# Design review of a minibinder against a betaproteobacterial SH3 domain-containing protein

A tryptophan on an exposed strand, next to a cluster of acidic side chains, marked the binding site on this target, an SH3 domain-containing protein from Betaproteobacteria. All structures and binding effects described here were predicted by computation, not measured.

Target sequence: MVLKRAAIRFFSIACFCMALIQSPALARDMVSIKGSIVNMRSGPSTRSEILWELKRGYPLQVLKRKGSWLQVRDFENDKGWVAKSLTNRKPHYIVKASVANMRSGPGTRYRIIGKSERYDLLRTRSAKADWVQVERSDGVKGWVAKRLLWGW

Starting binder: MLSEEEERYLELLDKIILFLIKNLKNKEKVEELGKLIGVSKEEFELLKKIAEKIKKGYVFPSEEFALKIAKSVYKKVKKREKEKGVDVDKFVE

Backbone model:
């Protein structure tokens, strides 16, 4: 049922080499999923076991680079490998708090115009100090306290 | 390409995960399920994580990963059902 629907048809994509980058994760080296469905694998190979399927925009921190592969983690510290070519640098946040108020402006004095829940994926539009202007998948735009979010 | 046995494993896992999705905010029901199904603490935390991750549609376990989990859970549930005389399928309906 739920899990069977999640196992939709997908096309395994052979990873292709781009310029190799050795970059330790000093600050937060972030990527988002580019493809509609991208595999997170147990190792840096198309032969490695697929653990998770990730949808477009899902934010990941890069931990290590190996050839055309990135070792990544998500906000819950699930780790794996994704093909670098299936990522981009379009910033996104995921809600890590149980509930996140969405406000008309960057501050608690601004009216609450909506709410988001843990695991909601938000496209980053701009930032101001400790606040982020985001857009939900339903098109609603608003400001959320950065401490309630994970990503960039 | 799934065998009848593998489909049965996944069907039980699906029922458990759906129950968790529906009841994540009901601590009593979640604890009751954890006691009923007889999996390890680590396995139950994984089942709760799966329910939470898939609820919003951005992250899913692969079929291969789900089947490994389902097989392990099924064996433990059936052992617990024999030992305690419980019916997990009816509980998670």
């Amino acid at each position: 049922m739920v899990l069977k629907r999640a196992a939709i048809r997908f096309f395994s994509i052979a990873c292709f080499c781009m310029a190799l980058i050795q970059s330790p994760a000093l600050a937060r080296d972030m990527v988002s999923i580019k493809g509609s469905i991208v595999n997170m694998r147990s190792g840096p190979s198309t032969r490695s076991e697929i653990l998770w399927e990730l949808k477009r925009g899902y934010p990941l921190q890069v931990l290590k680079r190996k050839g055309s592969w990135l070792q990544v983690r998500d906000f819950e510290n699930d780790k794996g490998w994704v093909a670098k070519s299936l990522t981009n640098r379009k910033p996104h946040y995921i809600v890590k708090a149980s509930v996140a108020n969405m406000r008309s402006g960057p501050g608690t004095r601004y009216r609450i115009i909506g709410k988001s829940e843990r695991y909601d994926l938000l496209r980053t539009r701009s930032a101001k100090a400790d606040w982020v202007q985001v857009e939900r998948s339903d098109g609603v735009k608003g400001w959320v306290a950065k401490r309630l979010l994970w990503g960039w | 390409m799934l065998s009848e046995e593998e489909e049965r494993y996944l069907e039980l896992l699906d029922k458990i995960i759906l129950f968790l999705i529906k009841n994540l905010k009901n601590k009593e029901k979640v604890e009751e399920l954890g006691k009923l199904i007889g999996v390890s603490k680590e396995e139950f935390e994984l089942l709760k994580k799966i329910a939470e991750k898939i609820k919003k549609g951005y992250v899913f376990p692969s079929e291969e990963f789900a089947l490994k989990i389902a097989k392990s859970v099924y064996k433990k549930v059936k052992k617990r059902e024999k030992e305690k005389g419980v019916d997990v399928d009816k509980f998670v309906e």

Binder residues 58 to 62 paired with the target backbone from Leu51 to Lys55, a stretch that included the tryptophan, Trp52. The binder's third helix faced the target's Tyr119 and acidic cluster (Asp74, Glu76 and Asp78), while its fourth reached target Glu49. Each mutant was made from the best design so far, called the parent sequence. Swaps always refer to the binder.

1. S62E replaced a loop serine hydrogen-bonded to the target backbone at Ile50 and Leu51, and K68Y a fourth-helix lysine paired with target Glu49. When these swaps entered the parent sequence, predicted binding declined sharply. The mutant could not be placed reliably on the target. Adding an acid and removing a positive charge near Glu49 may both have hurt.

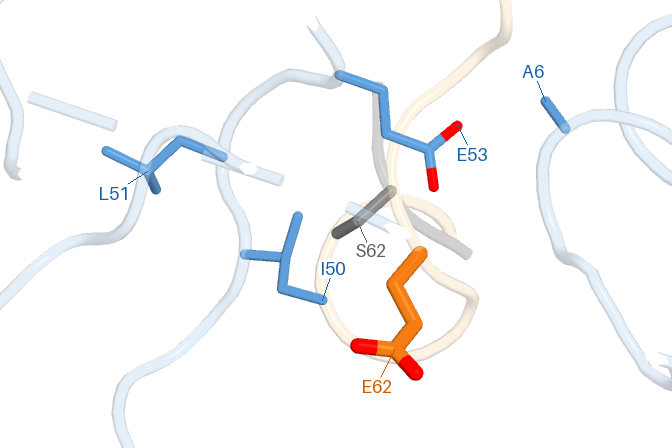
S62E is shown with the old side chain in gray, the new in orange, and target Ile50, Leu51 and Glu53 in blue. Only one of the repeated predictions is pictured each time, with dashes for its possible hydrogen bonds; only those that persist from model to model count as bonds in the text.

2. V59K and F60K changed the binder's strand, where valine had touched target Trp52, Leu54 and Tyr58, and phenylalanine had met Lys55 and the Glu53 backbone. Applied to the parent sequence, they strongly disfavored modelled binding. Binder Lys59 reached the acidic cluster and Lys60 paired with target Glu53, but the binder moved and its Lys49 lost target Asp78. The added charges may have displaced better-placed ones.

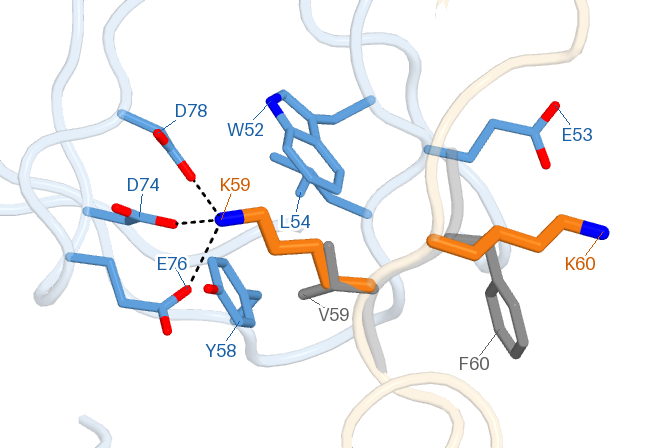
V59K and F60K are shown with target Trp52, Glu53 and the acidic cluster.

3. E11D altered a first-helix residue with no stable contact, K53R a lysine touching target Trp52, Tyr119 and the acidic cluster, and K68R the partner of target Glu49. For these swaps, predicted binding was much higher, and the mutant became the parent sequence. Both arginines kept the salt bridges, while binder Asp11 reached target Lys4 and binder Leu46 met Trp52. Arginine's broad, flat charged group plausibly suited clustered acids beside an aromatic ring, though no swap was tested alone.

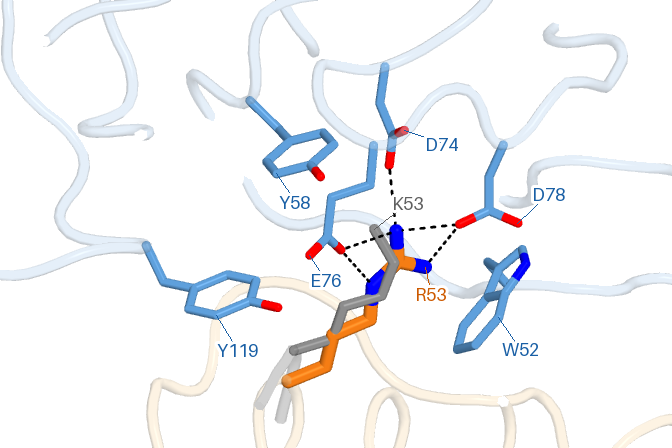
K53R is shown with target Trp52, Asp74, Glu76 and Asp78.

4. E52R replaced a third-helix acid lying against target Tyr119 and near Glu76, and Y58N a loop tyrosine touching target Leu121 and the Lys55 backbone. With both introduced, computed binding improved, and they were carried forward. Binder Arg52 kept the hydrogen bond to Tyr119, and binder Asn58 added one to that residue's backbone. Relief of charge repulsion, the new bond or both could have helped.

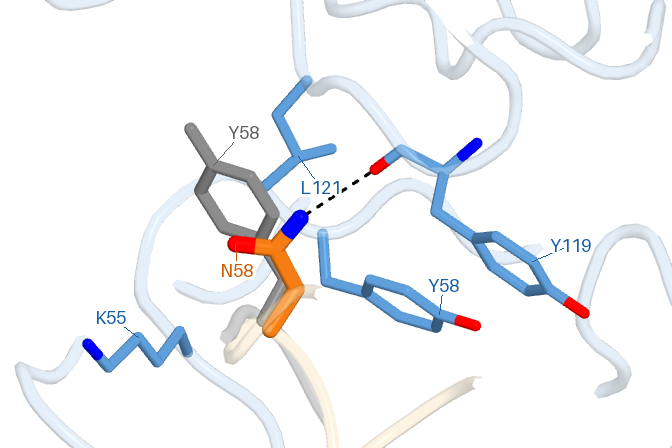
Y58N is shown with target Lys55, Tyr119 and Leu121.

5. K25R changed a loop residue without a steady partner, and R53Q the arginine spanning target Trp52 and the acidic cluster. The pair was predicted to disfavor binding heavily. The binder shifted, its Arg25 pairing with target Glu117 and its Gln53 hydrogen-bonding to target Tyr58. A neutral amide probably could not replace a positive charge among those acids.

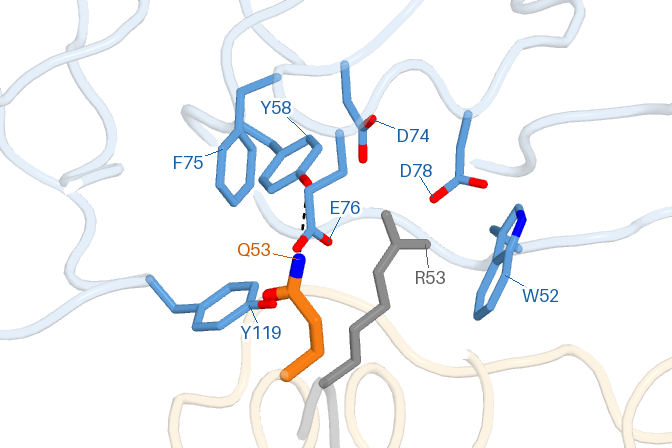
R53Q is shown with target Trp52, Tyr58, Tyr119 and the acidic cluster.

6. D11E and K25M altered positions with no lasting contact in this parent sequence, and P61A a strand proline resting on target Leu3 and Trp52. For this mutant, expected binding was lower. Binder Ala61 retained only Trp52, and binder Asn58 left target Leu121. Proline's ring may have supplied both fit and rigidity.

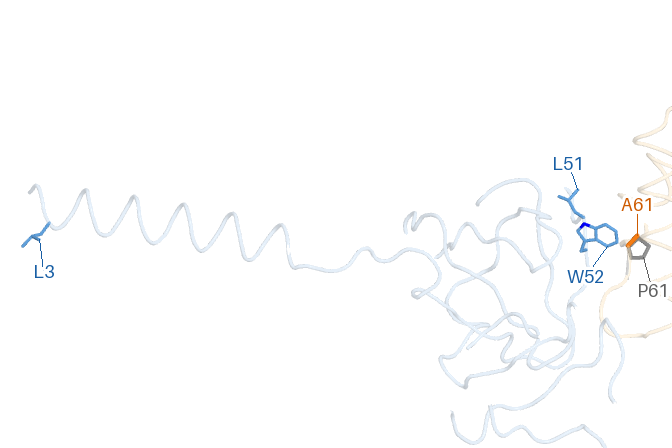
P61A is shown with target Leu3, Leu51 and Trp52.

7. V59A trimmed the valine touching target Trp52, Leu54 and Tyr58, and I69V a fourth-helix residue outside the interface. When both were introduced, predicted binding held steady, and the parent sequence stayed. Binder Ala59 touched only target Tyr58 and the third helix lost some Trp52 packing, but binder Arg53 gained target Tyr119, perhaps in compensation.

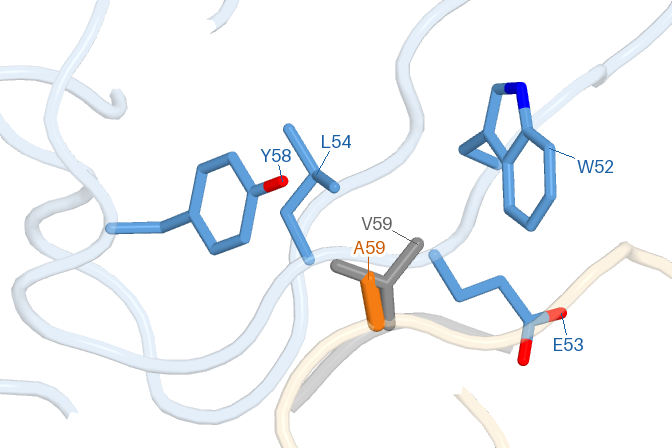
V59A is shown with target Trp52, Leu54 and Tyr58.

8. K56I removed a third-helix lysine that lay on target Tyr119 and paired with Glu117 and Asp120, while F65R replaced a fourth-helix ring covering target Leu51 and Trp52. Together they strongly disfavored computed binding. Binder Ile56 kept only Tyr119. Binder Arg65 still touched both of its neighbors, but binder Ser62 lost its backbone pairing with Leu51. Lost salt bridges and a charge on a hydrophobic patch were both likely costs.

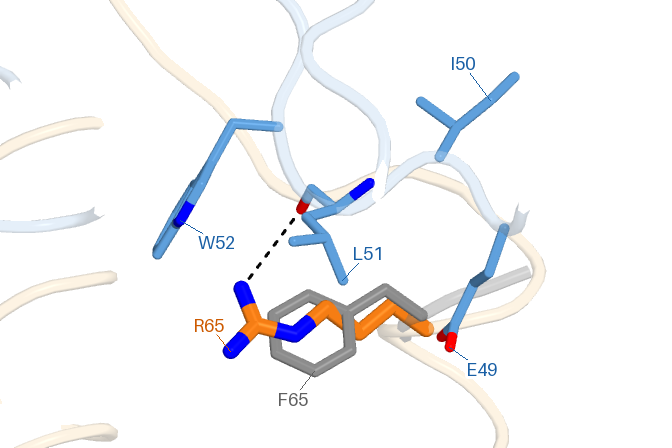
F65R is shown with target Leu51 and Trp52.

9. D14T changed a first-helix residue grazing target Met1 and Val2, E63F a fourth-helix residue with no stable partner, and E64K one touching target Glu49 and the Ile50 backbone. For these swaps, modelled binding was lower. The binder moved, its Thr14 and Phe63 found no steady contact, and its Lys64 only brushed Glu49. Losing the hydrogen bond to Ile50 may have outweighed any charge attraction.

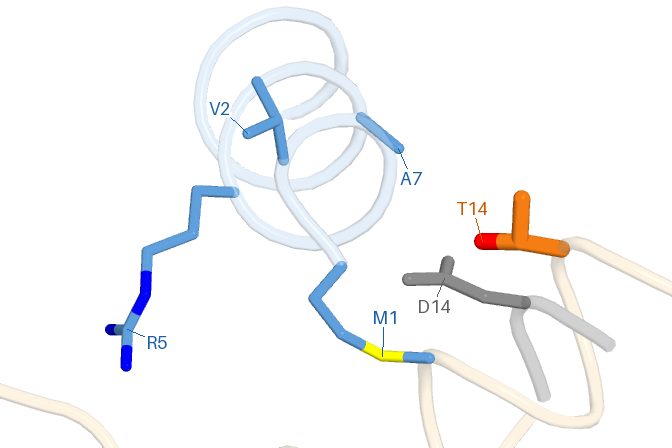
D14T is shown with target Met1 and Val2.

10. F60V changed the strand residue paired with the backbone of target Glu53, and I69V again shortened a side chain outside the interface. With these introduced, predicted binding was essentially unchanged, and neither was adopted. Binder Val60 preserved the pairing, suggesting that the backbone mattered more here than the ring.

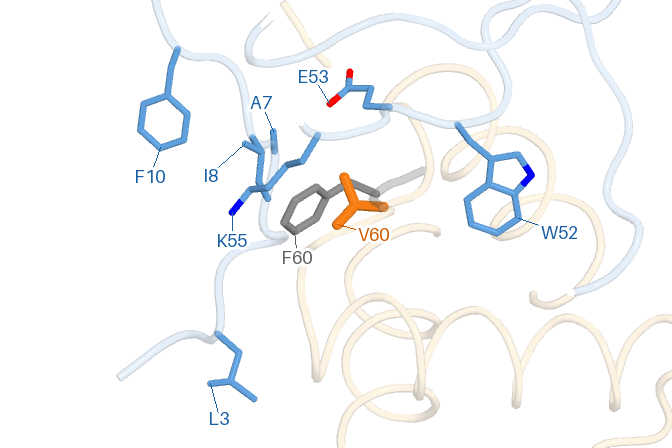
F60V is shown with target Trp52, Glu53 and Lys55.

11. L10R and L18W replaced first-helix leucines that had no regular contact with the target. Applied to the parent sequence, they were predicted to be binding-neutral and were not kept. Neither new side chain engaged the target, which probably explained the indifference.

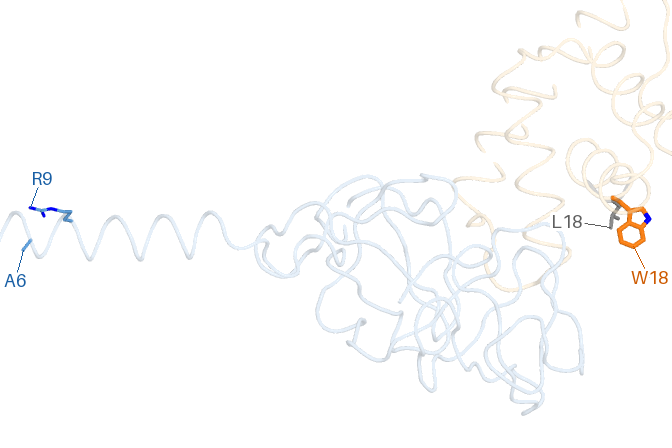
L18W is shown with target Ala6 and Arg9.

12. K25S changed the unengaged loop lysine, R53F the arginine at the target's acidic cluster, and P61F the proline on target Leu3 and Trp52. For this mutant, computed binding was far lower. No dependable arrangement of the complex emerged, so lost charge and excess bulk remained only plausible causes.

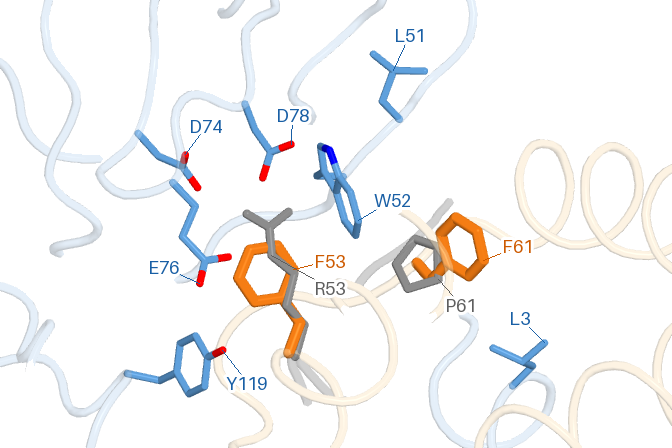
R53F and P61F are shown with target Leu3, Trp52 and the acidic cluster.

13. L18T altered a first-helix leucine outside the interface, and R52S the arginine hydrogen-bonded to target Tyr119. When they were introduced, expected binding held steady, leaving the parent sequence in place. Binder Thr18 skimmed target Val2, and binder Ser52 lay on Tyr119 without the bond. Arginine therefore seemed dispensable there.

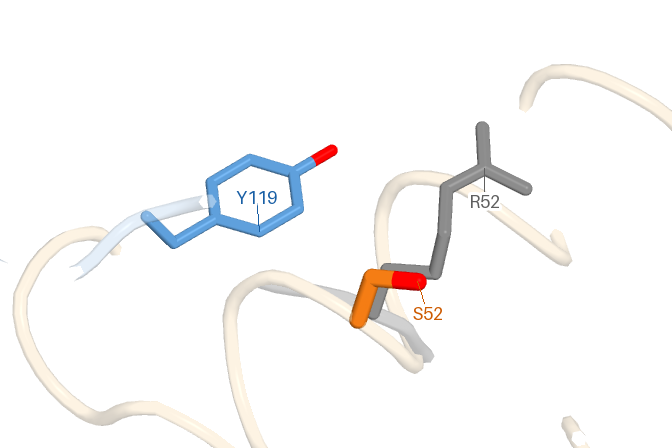
R52S is shown with target Tyr119.

14. D14S replaced the aspartate lightly touching target Met1 and Val2, and P61Y the proline against target Leu3 and Trp52. The swaps greatly disfavored predicted binding. Binder Ser14 grazed target Lys4, and binder Tyr61 kept Trp52 but lost Leu3 as the binder shifted. A large ring probably fitted poorly in proline's place.

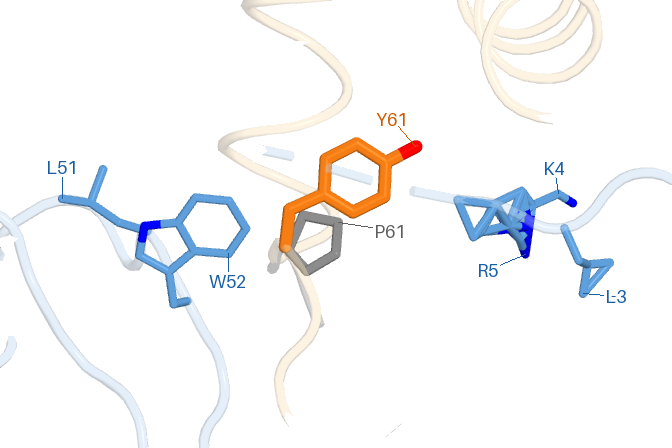
P61Y is shown with target Leu3, Leu51 and Trp52.

15. K56N replaced the partner of target Glu117 and Asp120, F65I the ring on target Leu51 and Trp52, and S72D an unengaged fourth-helix serine. For this combination, modelled binding was lower. The binder moved, and its Asn56 hydrogen-bonded to target Asp120 and the Tyr119 backbone, while its Ile65 lost Trp52. Neutral bonds and a smaller hydrophobic group appeared to be incomplete substitutes.

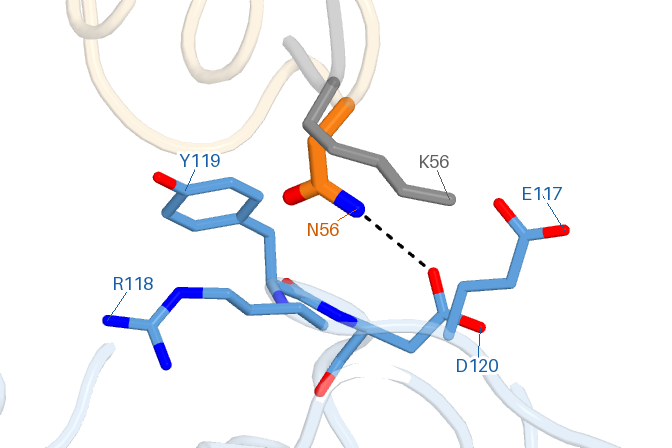
K56N is shown with target Glu117, Tyr119 and Asp120.

16. I54V shortened a third-helix residue touching target Val2, V59A trimmed the valine on target Trp52, Leu54 and Tyr58, and F65P removed the ring over target Leu51 and Trp52. On their introduction, predicted binding declined steeply. Binder Val54 lost its contact, and binder positions 46, 50, 59 and 65 all left Trp52. Uncovering the tryptophan likely hurt, and proline may also have strained the fourth helix.

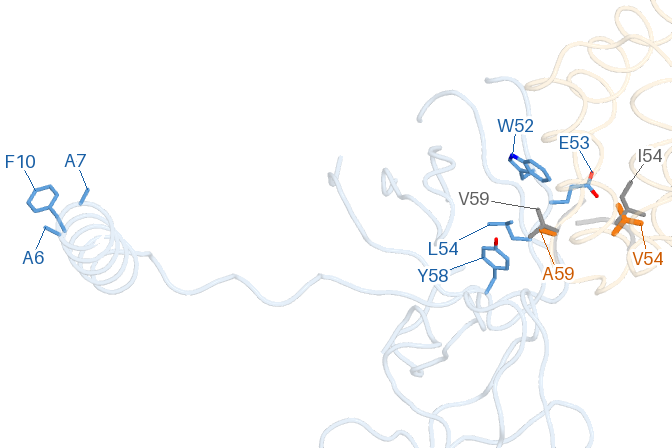
V59A and I54V are shown with target Trp52, Leu54 and Tyr58.

17. V59A and F60V reduced adjacent strand residues, the first touching target Trp52, Leu54 and Tyr58, the second paired with target Glu53. Applied together, they favored computed binding and gave a new parent sequence. Binder Ala59 kept target Tyr58, and binder Val60 kept the backbone pairing. The binder resettled, bringing its Lys49, Arg53 and Lys56 against target Glu76, Tyr119 and Glu117, respectively. Each swap had been neutral alongside I69V, so the closer seating of the helix may have required both.

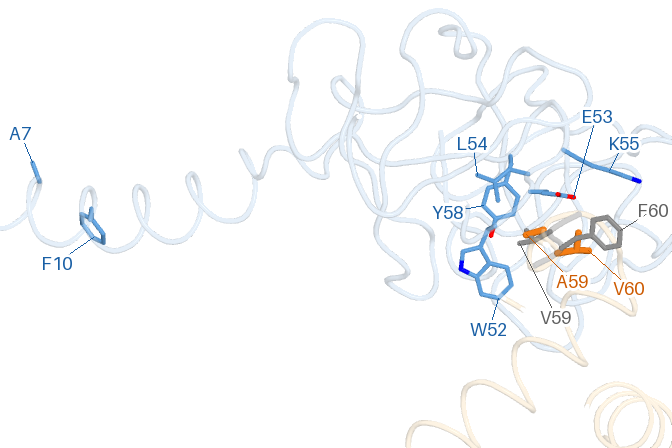
V59A and F60V are shown with target Trp52, Glu53 and Tyr58.

18. K49L replaced a third-helix lysine that touched target Trp52 and Glu76 and paired with Asp78, and F65H the ring on target Leu51 and Trp52. For these swaps, predicted binding was much lower. Binder Leu49 made only glancing contacts, while binder His65 hydrogen-bonded to the Leu51 backbone but lost Trp52. The missing salt bridge and the more polar ring could each have contributed.

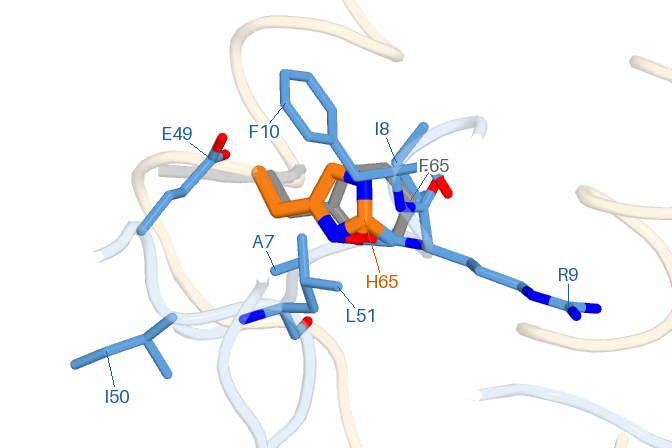
F65H is shown with target Glu49, Ile50 and Leu51, with the old binder overlaid on the new pose.

Mutant 17 was the best design overall, with predicted binding far better than at the start. It carried E11D, E52R, K53R, Y58N, V59A, F60V and K68R.

Final binder: MLSEEEERYLDLLDKIILFLIKNLKNKEKVEELGKLIGVSKEEFELLKKIARRIKKGNAVPSEEFALRIAKSVYKKVKKREKEKGVDVDKFVE

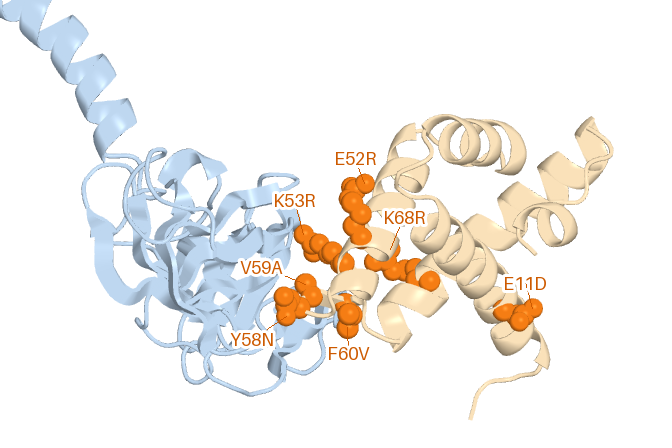
The final complex is shown with the target in pale blue, the binder in pale orange, and side chains that differ from the start as orange spheres.

The predictions favored positive binder side chains facing the target's acids: Lys49 and Arg53 at the cluster, Lys56 at Glu117 and Asp120, and Arg68 at Glu49. They also favored binder Pro61 and Phe65 against target Trp52, with backbone pairing through binder Asn58, Val60 and Ser62 and compact, uncharged side chains at 59 and 60. Binder position 52 accepted arginine or serine, and positions 10 and 18 appeared tolerant. Although swaps were always tested in groups, the predictions argued against neutralizing binder positions 49, 53 or 56, replacing Pro61 or Phe65, placing lysines on the strand, or giving up the hydrogen bonds to the backbone of target Ile50.